# Reviewing minibinder mutations against a bacterial gamma carbonic anhydrase family protein

The binder covered a surface of this bacterial gamma carbonic anhydrase family protein made up of one face of a helix, the adjacent strands and several loops. The surface mixed hydrophobic side chains with polar ones and exposed backbone.

Target sequence: MAIYEFEEKRPVIAATAFIHPQATVIGEVSIGERCYIGAGAIIRGDYGSISIGDGTNVQENAVLHTEPTTALEIQENVLIGHAAIVHGPGVARKGATIGMGAVVNASFDLGEHSMLAAGSLLPPRREIPACKLAMGNPARVSKEIPEQQQTINRISVEFYQELAGRCQQSLKRLDK

Starting binder, a 64-residue minibinder: HPIAEQMVRELNDAVDALLAGEISNEVYWDAFDDIVERQLGKVEDPKLQEEMLKEAAKVQMRLT

Structure prediction before any mutation:
């Protein structure tokens, strides 16, 4: 378990959150209930603070960090795909999806139930309106997300909430 | 369920094409949404529709 106090600031982690032993959590970080924090994920709240709402997943090798004296807010039921980079300050609002390998730059606002496609780069000081899909490098808003796609996104988040519970009960290190 | 199996085949083909660089993200997301809408439209049973949406979510996890 790589959970670190930095300058007297300690992570606050809810009891039902799953934190993989190979994830790294540093400093002023709060992690809500039923979260999934994957192997190799780095959540670094040293320069500023990071909050992670209930039911959110931060997948394998994702990196969350924020500029000095600022806050990165990840709200409830957000999906942060493998190897995504999220550089605060900013807010990913409830139900937002950040695809694998995407880069989100500072001063961002990802609207409720918005989506940034895999491999996309969102430049600094940009937003994605609620329920919109953005894609590309640089990312641009493409279209409204259809209702059944919103349902699919919700189910994807629920898969990770279920996985968090399964990992807490069944993940065993064998090499010790 | 033949309809669900066909949907999954079409969705995986679209993901394969995207990952191979054969289609753009814009083309891919239009195709994904169209496939799901069309195949769900062939099904009246709400329970089967729910199962199909779960299968689509599993395919989408290839990109998350």
């Amino acid at each position: 378990m790589a959970i670190y106090e930095f300058e007297e600031k300690r992570p606050v982690i809810a009891a039902t959150a799953f934190i993989h032993p190979q994830a790294t959590v540093i400093g002023e970080v709060s992690i809500g209930e039923r979260c999934y924090i994957g192997a190799g994920a780095i959540i670094r709240g040293d320069y500023g603070s990071i909050s992670i709402g209930d039911g959110t997943n931060v997948q394998e090798n994702a990196v969350l960090h924020t500029e000095p004296t600022t806050a990165l807010e990840i709200q409830e039921n957000v999906l942060i795909g493998h190897a995504a980079i999220v550089h605060g300050p900013g807010v990913a609002r409830k139900g937002a999806t950040i695809g694998m390998g995407a880069v989100v730059n500072a001063s961002f606002d990802l609207g409720e139930h918005s989506m940034l496609a895999a491999g996309s780069l969102l430049p600094p000081r940009r937003e994605i309106p609620a329920c919109k899909l953005a894609m590309g490098n640089p990312a641009r808003v493409s279209k409204e997300i259809p209702e059944q796609q919103q349902t699919i996104n919700r189910i994807s988040v629920e898969f990770y909430q279920e996985l968090a519970g399964r990992c807490q009960q069944s993940l065993k290190r064998l090499d010790k | 369920h033949p309809i669900a199996e066909q949907m999954v085949r079409e969705l995986n083909d679209a993901v394969d094409a995207l990952l191979a660089g054969e289609i753009s993200n814009e083309v891919y997301w239009d195709a994904f949404d169209d496939i799901v809408e069309r195949q769900l439209g062939k099904v009246e049973d709400p329970k089967l529709q729910e199962e199909m949406l779960k299968e689509a979510a599993k395919v989408q996890m290839r990109l998350t």

The binder's second helix lay across target Met115, Leu133, Met135 and Lys143. Its third helix ran along target Ile152, Ile155 and Phe159, and its C-terminus reached the loops bearing target His82 and Met100. All mutations were in the binder, and residues numbered above 64 belong to the target.

The structures and binding effects described here were computed, and would need experiments to confirm them. Each trial was built on and compared with the running best, initially the starting design.

## Trial 1: alanine 57 to phenylalanine, arginine 62 to tyrosine

Under these mutations, predicted binding was far worse. Ala57 had sat against target Ile155 and Phe159. The phenylalanine also reached Ser156, but binder Lys54, Lys58 and Met61 lost contacts along that helix, suggesting crowding despite gains elsewhere. Position 62 only grazed target Met100 with either residue.

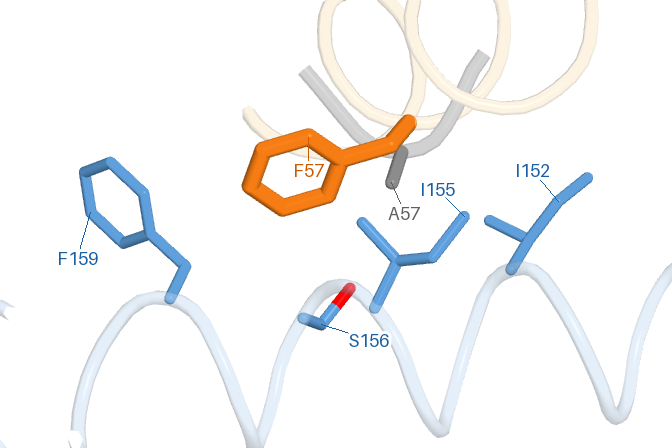
Alanine 57 to phenylalanine beside target Ile155, Ser156 and Phe159, with the old side chain gray, the new one orange and target residues blue. Dashes in these pictures mark polar contacts in a single prediction; a bond that most other predictions lack is treated as absent in the text.

## Trial 2: leucine 53 to alanine, lysine 54 to glutamate

The complex bearing this pair was likely far looser than with the running best. Leu53 had rested on target Thr151 and Ile152, which alanine scarcely reached, so lost hydrophobic burial was a plausible cause. Glu54 kept the contact with target Ile155, though its reversed charge may also have mattered.

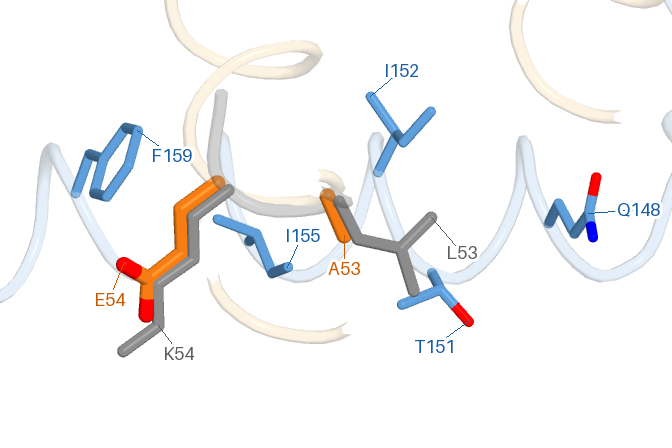
Leucine 53 to alanine and lysine 54 to glutamate, with target Thr151, Ile152 and Ile155.

## Trial 3: aspartate 30 to glutamate, lysine 58 to threonine

The binder was altered at positions 30 and 58, and its predicted grip stayed about as it was. Glu30 preserved the salt bridge to target Lys143. Thr58 largely withdrew from target Phe159, suggesting that this contact of Lys58 was dispensable.

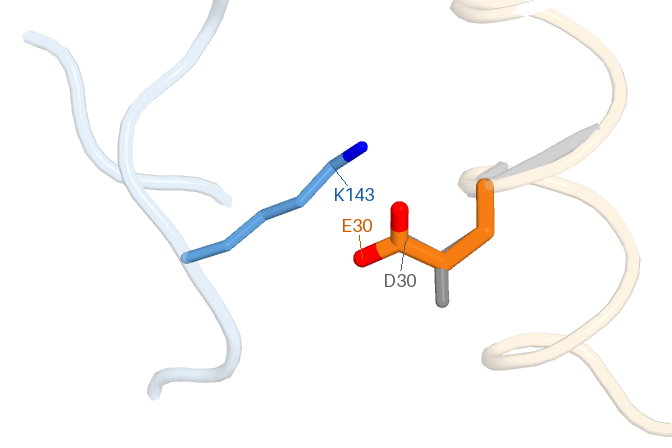
Aspartate 30 to glutamate beside target Lys143.

## Trial 4: methionine 61 to tryptophan, threonine 64 to serine

For this variant, binding probably deteriorated. Trp61 kept methionine's contacts with target Phe159 and Tyr160 and added a hydrogen bond to the latter. Ser64, like threonine, lay against target Leu79 and bonded backbone to backbone with His82. Binder Val36 lost target Gln148, but it had also done so in trial 3, so the contacts did not explain the decline.

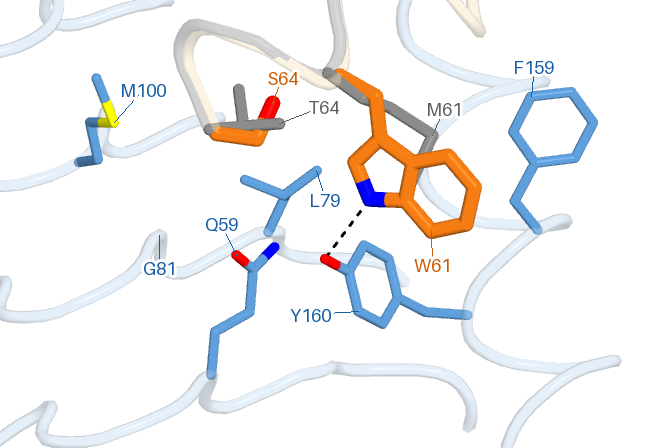
Methionine 61 to tryptophan and threonine 64 to serine, with target Leu79, Phe159 and Tyr160.

## Trial 5: glutamate 26 to leucine, lysine 54 to glycine

Together, these mutations were predicted to reduce affinity. Leu26 settled against target Met135, which glutamate had only brushed, while Gly54 gave up most of lysine's contact with target Ile155. Glycine also tends to destabilize helices, which may have added to the cost.

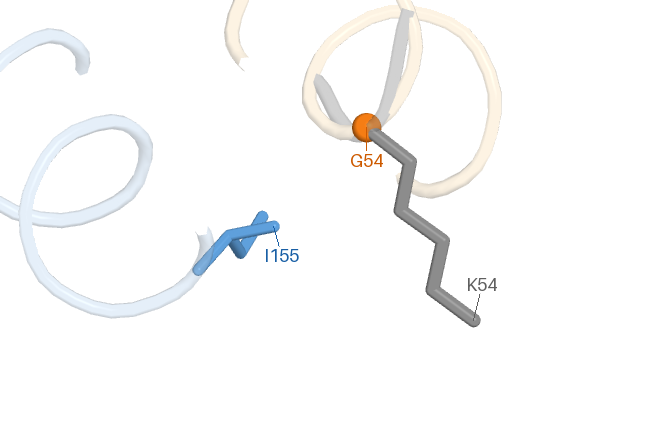
Lysine 54 to glycine beside target Ile155.

## Trial 6: alanine 57 to tryptophan, threonine 64 to tyrosine

Under these mutations, computed binding was far worse. Trp57 spread from target Ile152 to Phe159 and hydrogen-bonded to Ser156, but binder Val36, Lys54 and Lys58 lost contacts with that helix, again suggesting crowding. Tyr64 left target Leu79 for Gly99 and Met115, so the terminus may have shared the cost.

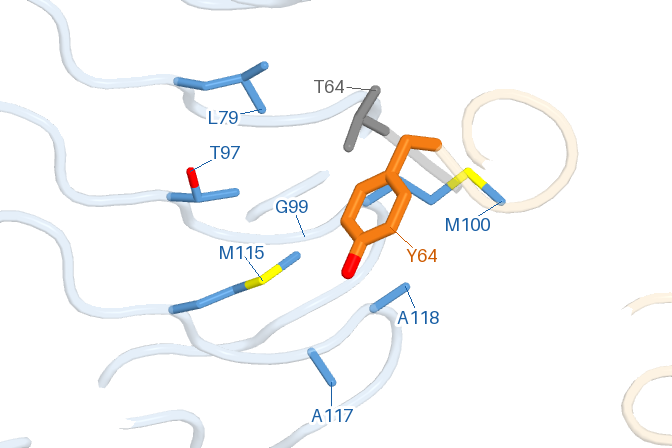
Threonine 64 to tyrosine, with target Leu79, Gly99 and Met115.

## Trial 7: glutamate 37 to glutamine, alanine 57 to valine

The complex bearing these mutations was likely looser than with the running best. Position 37 remained at the fringe of target Gln148. Val57 traded target Phe159 for Ile152 and Ser156, and binder Lys54 and Lys58 lost their contacts. Even this modest, branched side chain seemed too bulky for the space.

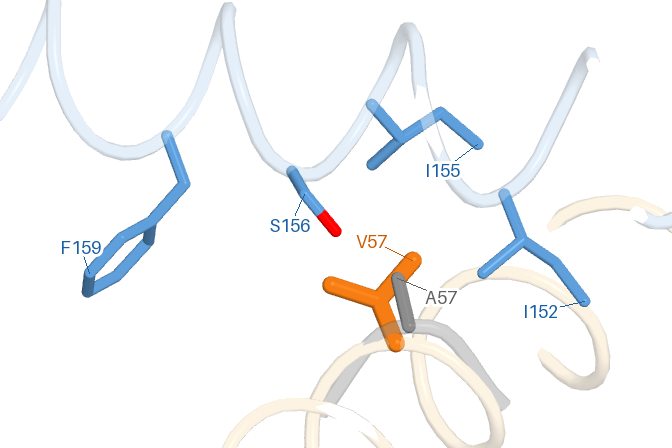
Alanine 57 to valine among target Ile152, Ile155, Ser156 and Phe159.

## Trial 8: glutamate 37 to arginine, leucine 53 to serine

The binder was changed at positions 37 and 53, and its modelled grip loosened. Arg37 stayed marginal to target Gln148. Small, polar Ser53 largely vacated target Thr151 and Ile152, as alanine had, supporting the inference that this spot needed leucine's hydrophobic reach.

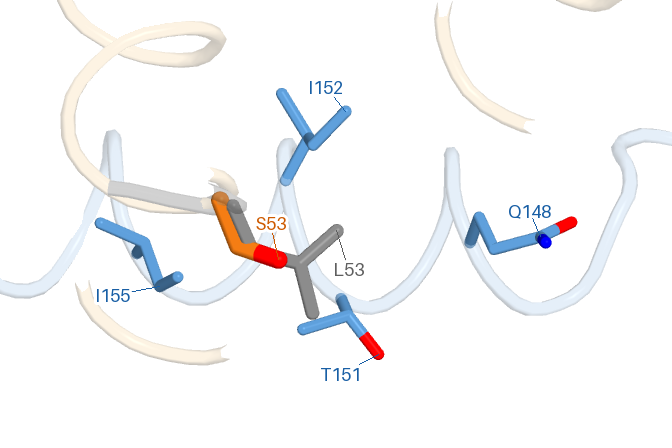
Leucine 53 to serine, with target Thr151, Ile152 and Ile155.

## Trial 9: asparagine 25 to histidine, tryptophan 29 to tyrosine

For this variant, binding probably persisted about unchanged. His25 kept the contact with target Met135 and added a hydrogen bond to the backbone of Ala118. Tyr29 still covered target Met115, Leu133 and Met135 and reached Ala117, but lost Gln149 and the backbone hydrogen bond involving Lys143. Gain and loss may have cancelled.

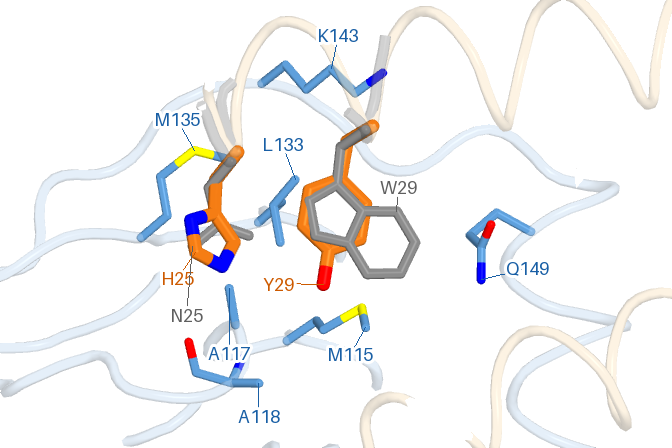
Asparagine 25 to histidine and tryptophan 29 to tyrosine, with target Met115, Ala118, Leu133 and Met135.

## Trial 10: glutamate 37 to lysine, alanine 57 to phenylalanine

This combination was computed to reduce affinity. Lys37 made fuller contact with target Gln148 than glutamate had. Phe57 behaved as in trial 1, reaching target Ser156 while binder Lys58 lost Phe159 and Met61 lost Tyr160. The repetition pointed toward the ring as the likelier cause.

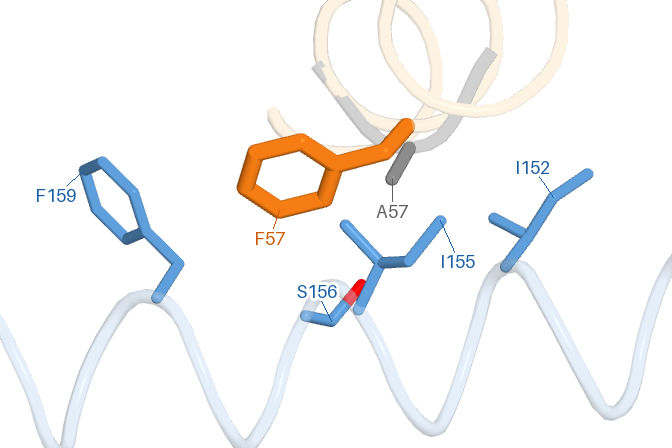
Alanine 57 to phenylalanine, with target Ile152, Ile155, Ser156 and Phe159.

## Trial 11: glutamate 37 to aspartate, lysine 58 to methionine

Under these mutations, predicted binding was essentially unaffected. Asp37 stayed at the edge of target Gln148, and Met58 lay against target Phe159 much as lysine had. Position 58 therefore seemed not to need a charge.

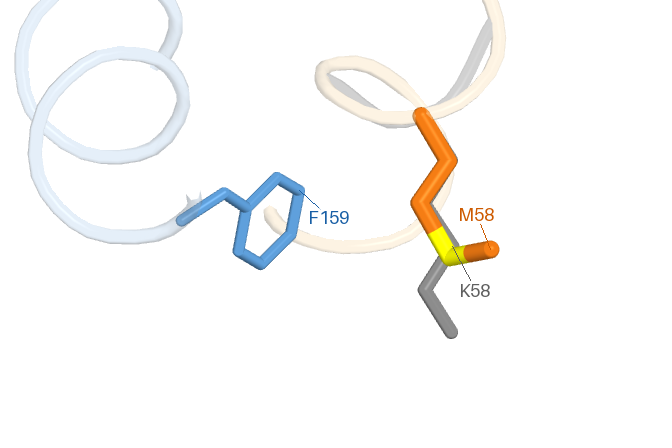
Lysine 58 to methionine beside target Phe159.

## Trial 12: glutamate 26 to aspartate, alanine 57 to methionine

The complex bearing this pair was likely far looser than with the running best, still the starting design. Asp26 made closer contact with target Met135. Met57 extended to target Ser156, and binder Lys58 lost Phe159, as with every enlargement of Ala57. Flexibility apparently did not make up for bulk.

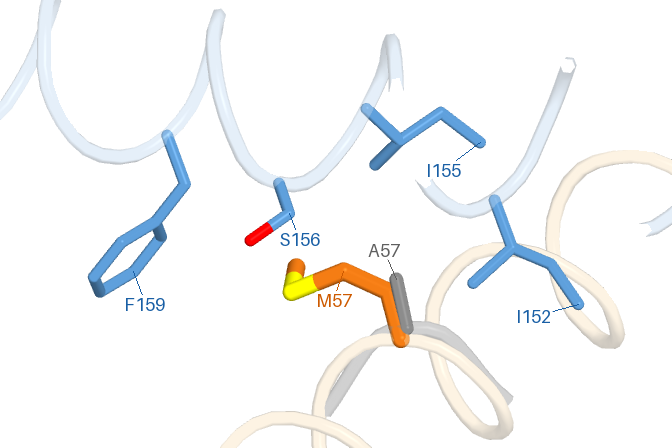
Alanine 57 to methionine among target Ile155, Ser156 and Phe159.

## Trial 13: asparagine 25 to glutamine, glutamate 37 to lysine

The binder was altered at positions 25 and 37, and its predicted grip tightened. The longer Gln25 kept target Met135 and hydrogen-bonded to the backbone of Ala118, as histidine had, this time with Trp29 retained. Lys37 hardly met target Gln148. The new bond was a plausible explanation, though the charge reversal could have contributed. Both mutations were carried forward.

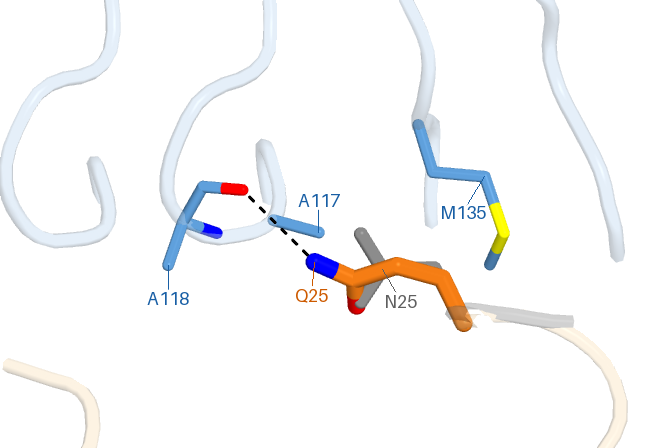
Asparagine 25 to glutamine, with target Ala117, Ala118 and Met135.

## Trial 14: leucine 53 to valine, threonine 64 to asparagine

For this variant, binding probably deteriorated against the new running best. Val53 met target Ile155 in place of Thr151 and Ile152, suggesting that hydrophobicity without leucine's length was insufficient. Asn64 kept target Leu79, but its hydrogen bond with His82 was no longer purely between backbones.

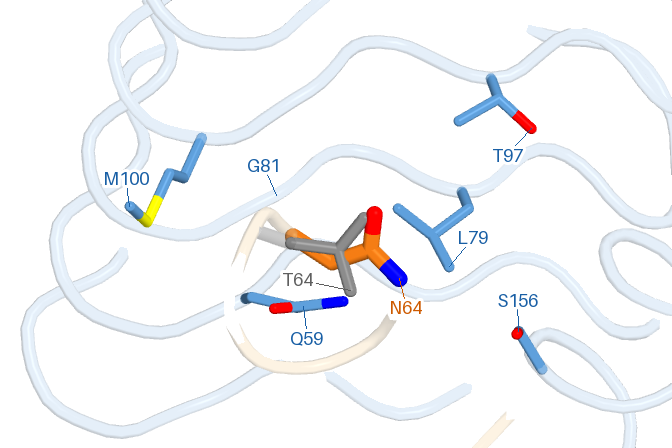
Threonine 64 to asparagine, with target Gln59, Leu79 and Gly81.

## Trial 15: aspartate 30 to asparagine, leucine 40 to phenylalanine

These mutations were together predicted to reduce affinity. Asn30 replaced the salt bridge to target Lys143 with a neutral hydrogen bond, while Phe40 leaned more fully on target Gln148. Since glutamate had been tolerated at position 30, the missing negative charge was a likely factor.

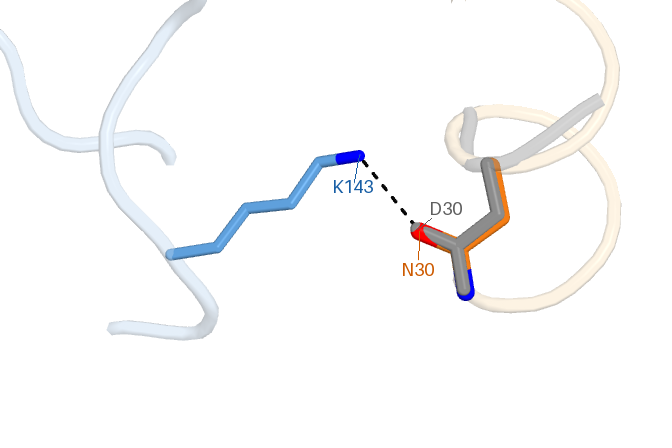
Aspartate 30 to asparagine beside target Lys143.

## Trial 16: tyrosine 28 to phenylalanine, glutamate 50 to leucine

Under these mutations, predicted binding was better, and both were carried forward. Position 28 had no stable target contact before or after, and Leu50 only skimmed target Ile155, where glutamate had made no lasting contact. The contacts did not explain the gain, although leucine may have extended the hydrophobic edge of the third helix.

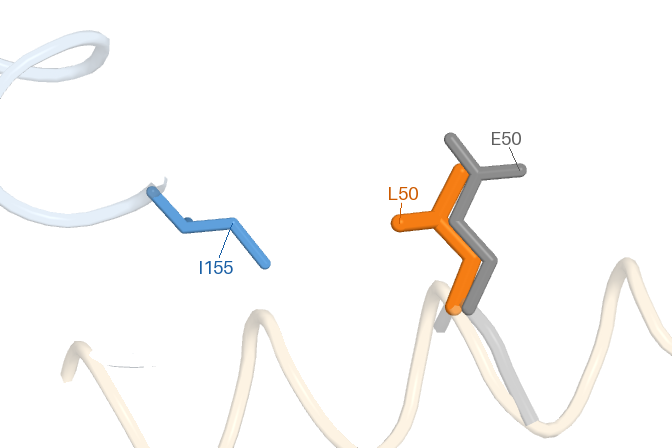
Glutamate 50 to leucine near target Ile155.

## Trial 17: glutamine 25 to alanine, threonine 64 to tyrosine

The complex bearing these mutations was likely looser than with the running best. Ala25 lost the hydrogen bond to target Ala118 and most of its contact with Met135. Tyr64 kept target Leu79 and His82, reached Thr97 and hydrogen-bonded to Asn153. The decline fitted a useful role for Gln25, though tyrosine had also accompanied a loss in trial 6.

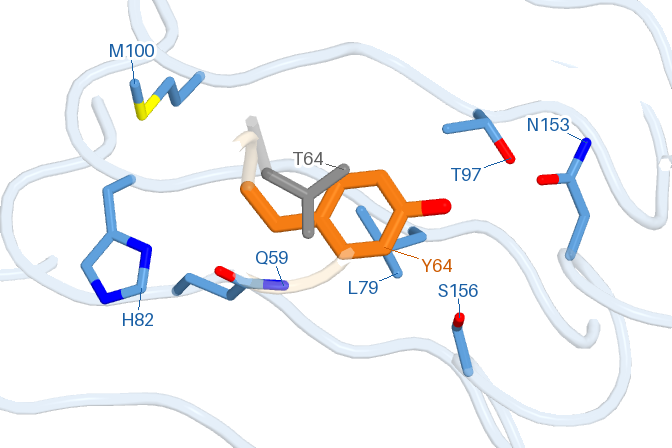
Threonine 64 to tyrosine, with target Leu79, His82, Thr97 and Asn153.

## The final design and what the target wanted

The overall best came from trial 16 and carried asparagine 25 to glutamine, tyrosine 28 to phenylalanine, glutamate 37 to lysine and glutamate 50 to leucine. It was predicted to bind far better than the start, with a confidently modelled interface.

Final binder: HPIAEQMVRELNDAVDALLAGEISQEVFWDAFDDIVKRQLGKVEDPKLQLEMLKEAAKVQMRLT

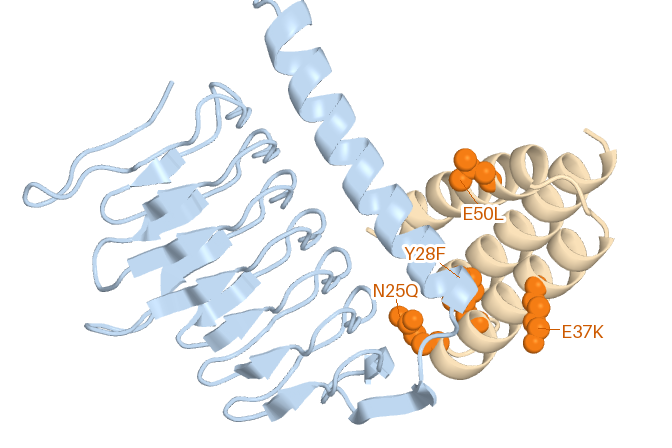
The final complex, with the target pale blue, the binder pale orange and side chains that differ from the start as orange spheres.

Mutations were always tried in pairs, so preferences at single positions remained inferences. On the second helix, the predictions favored a polar residue at 25 long enough to reach the backbone of target Ala118, an aromatic at 29 over Met115 and Leu133, and an acid at 30 facing Lys143. Binder Asp33, never mutated, also formed a salt bridge with that lysine. Lys37, Phe28 and Leu50 accompanied gains with little or no direct contact.

On the third helix, the predictions favored leucine at 53 against target Thr151 and Ile152, and alanine at 57 against Ile155 and Phe159, while position 58 was permissive. Binder Gln60, also untested, hydrogen-bonded to target Gln149 and Asn153, and Met61 covered Phe159 and Tyr160. Binder Leu63 and Thr64 bonded to the backbone of target Met100 and His82, and no variant replacing Thr64 matched its running best.

The predictions disfavored shortening Leu53, removing the charge at 30, placing glycine at 54 and, most consistently, enlarging Ala57, even when the larger side chain touched more of the target.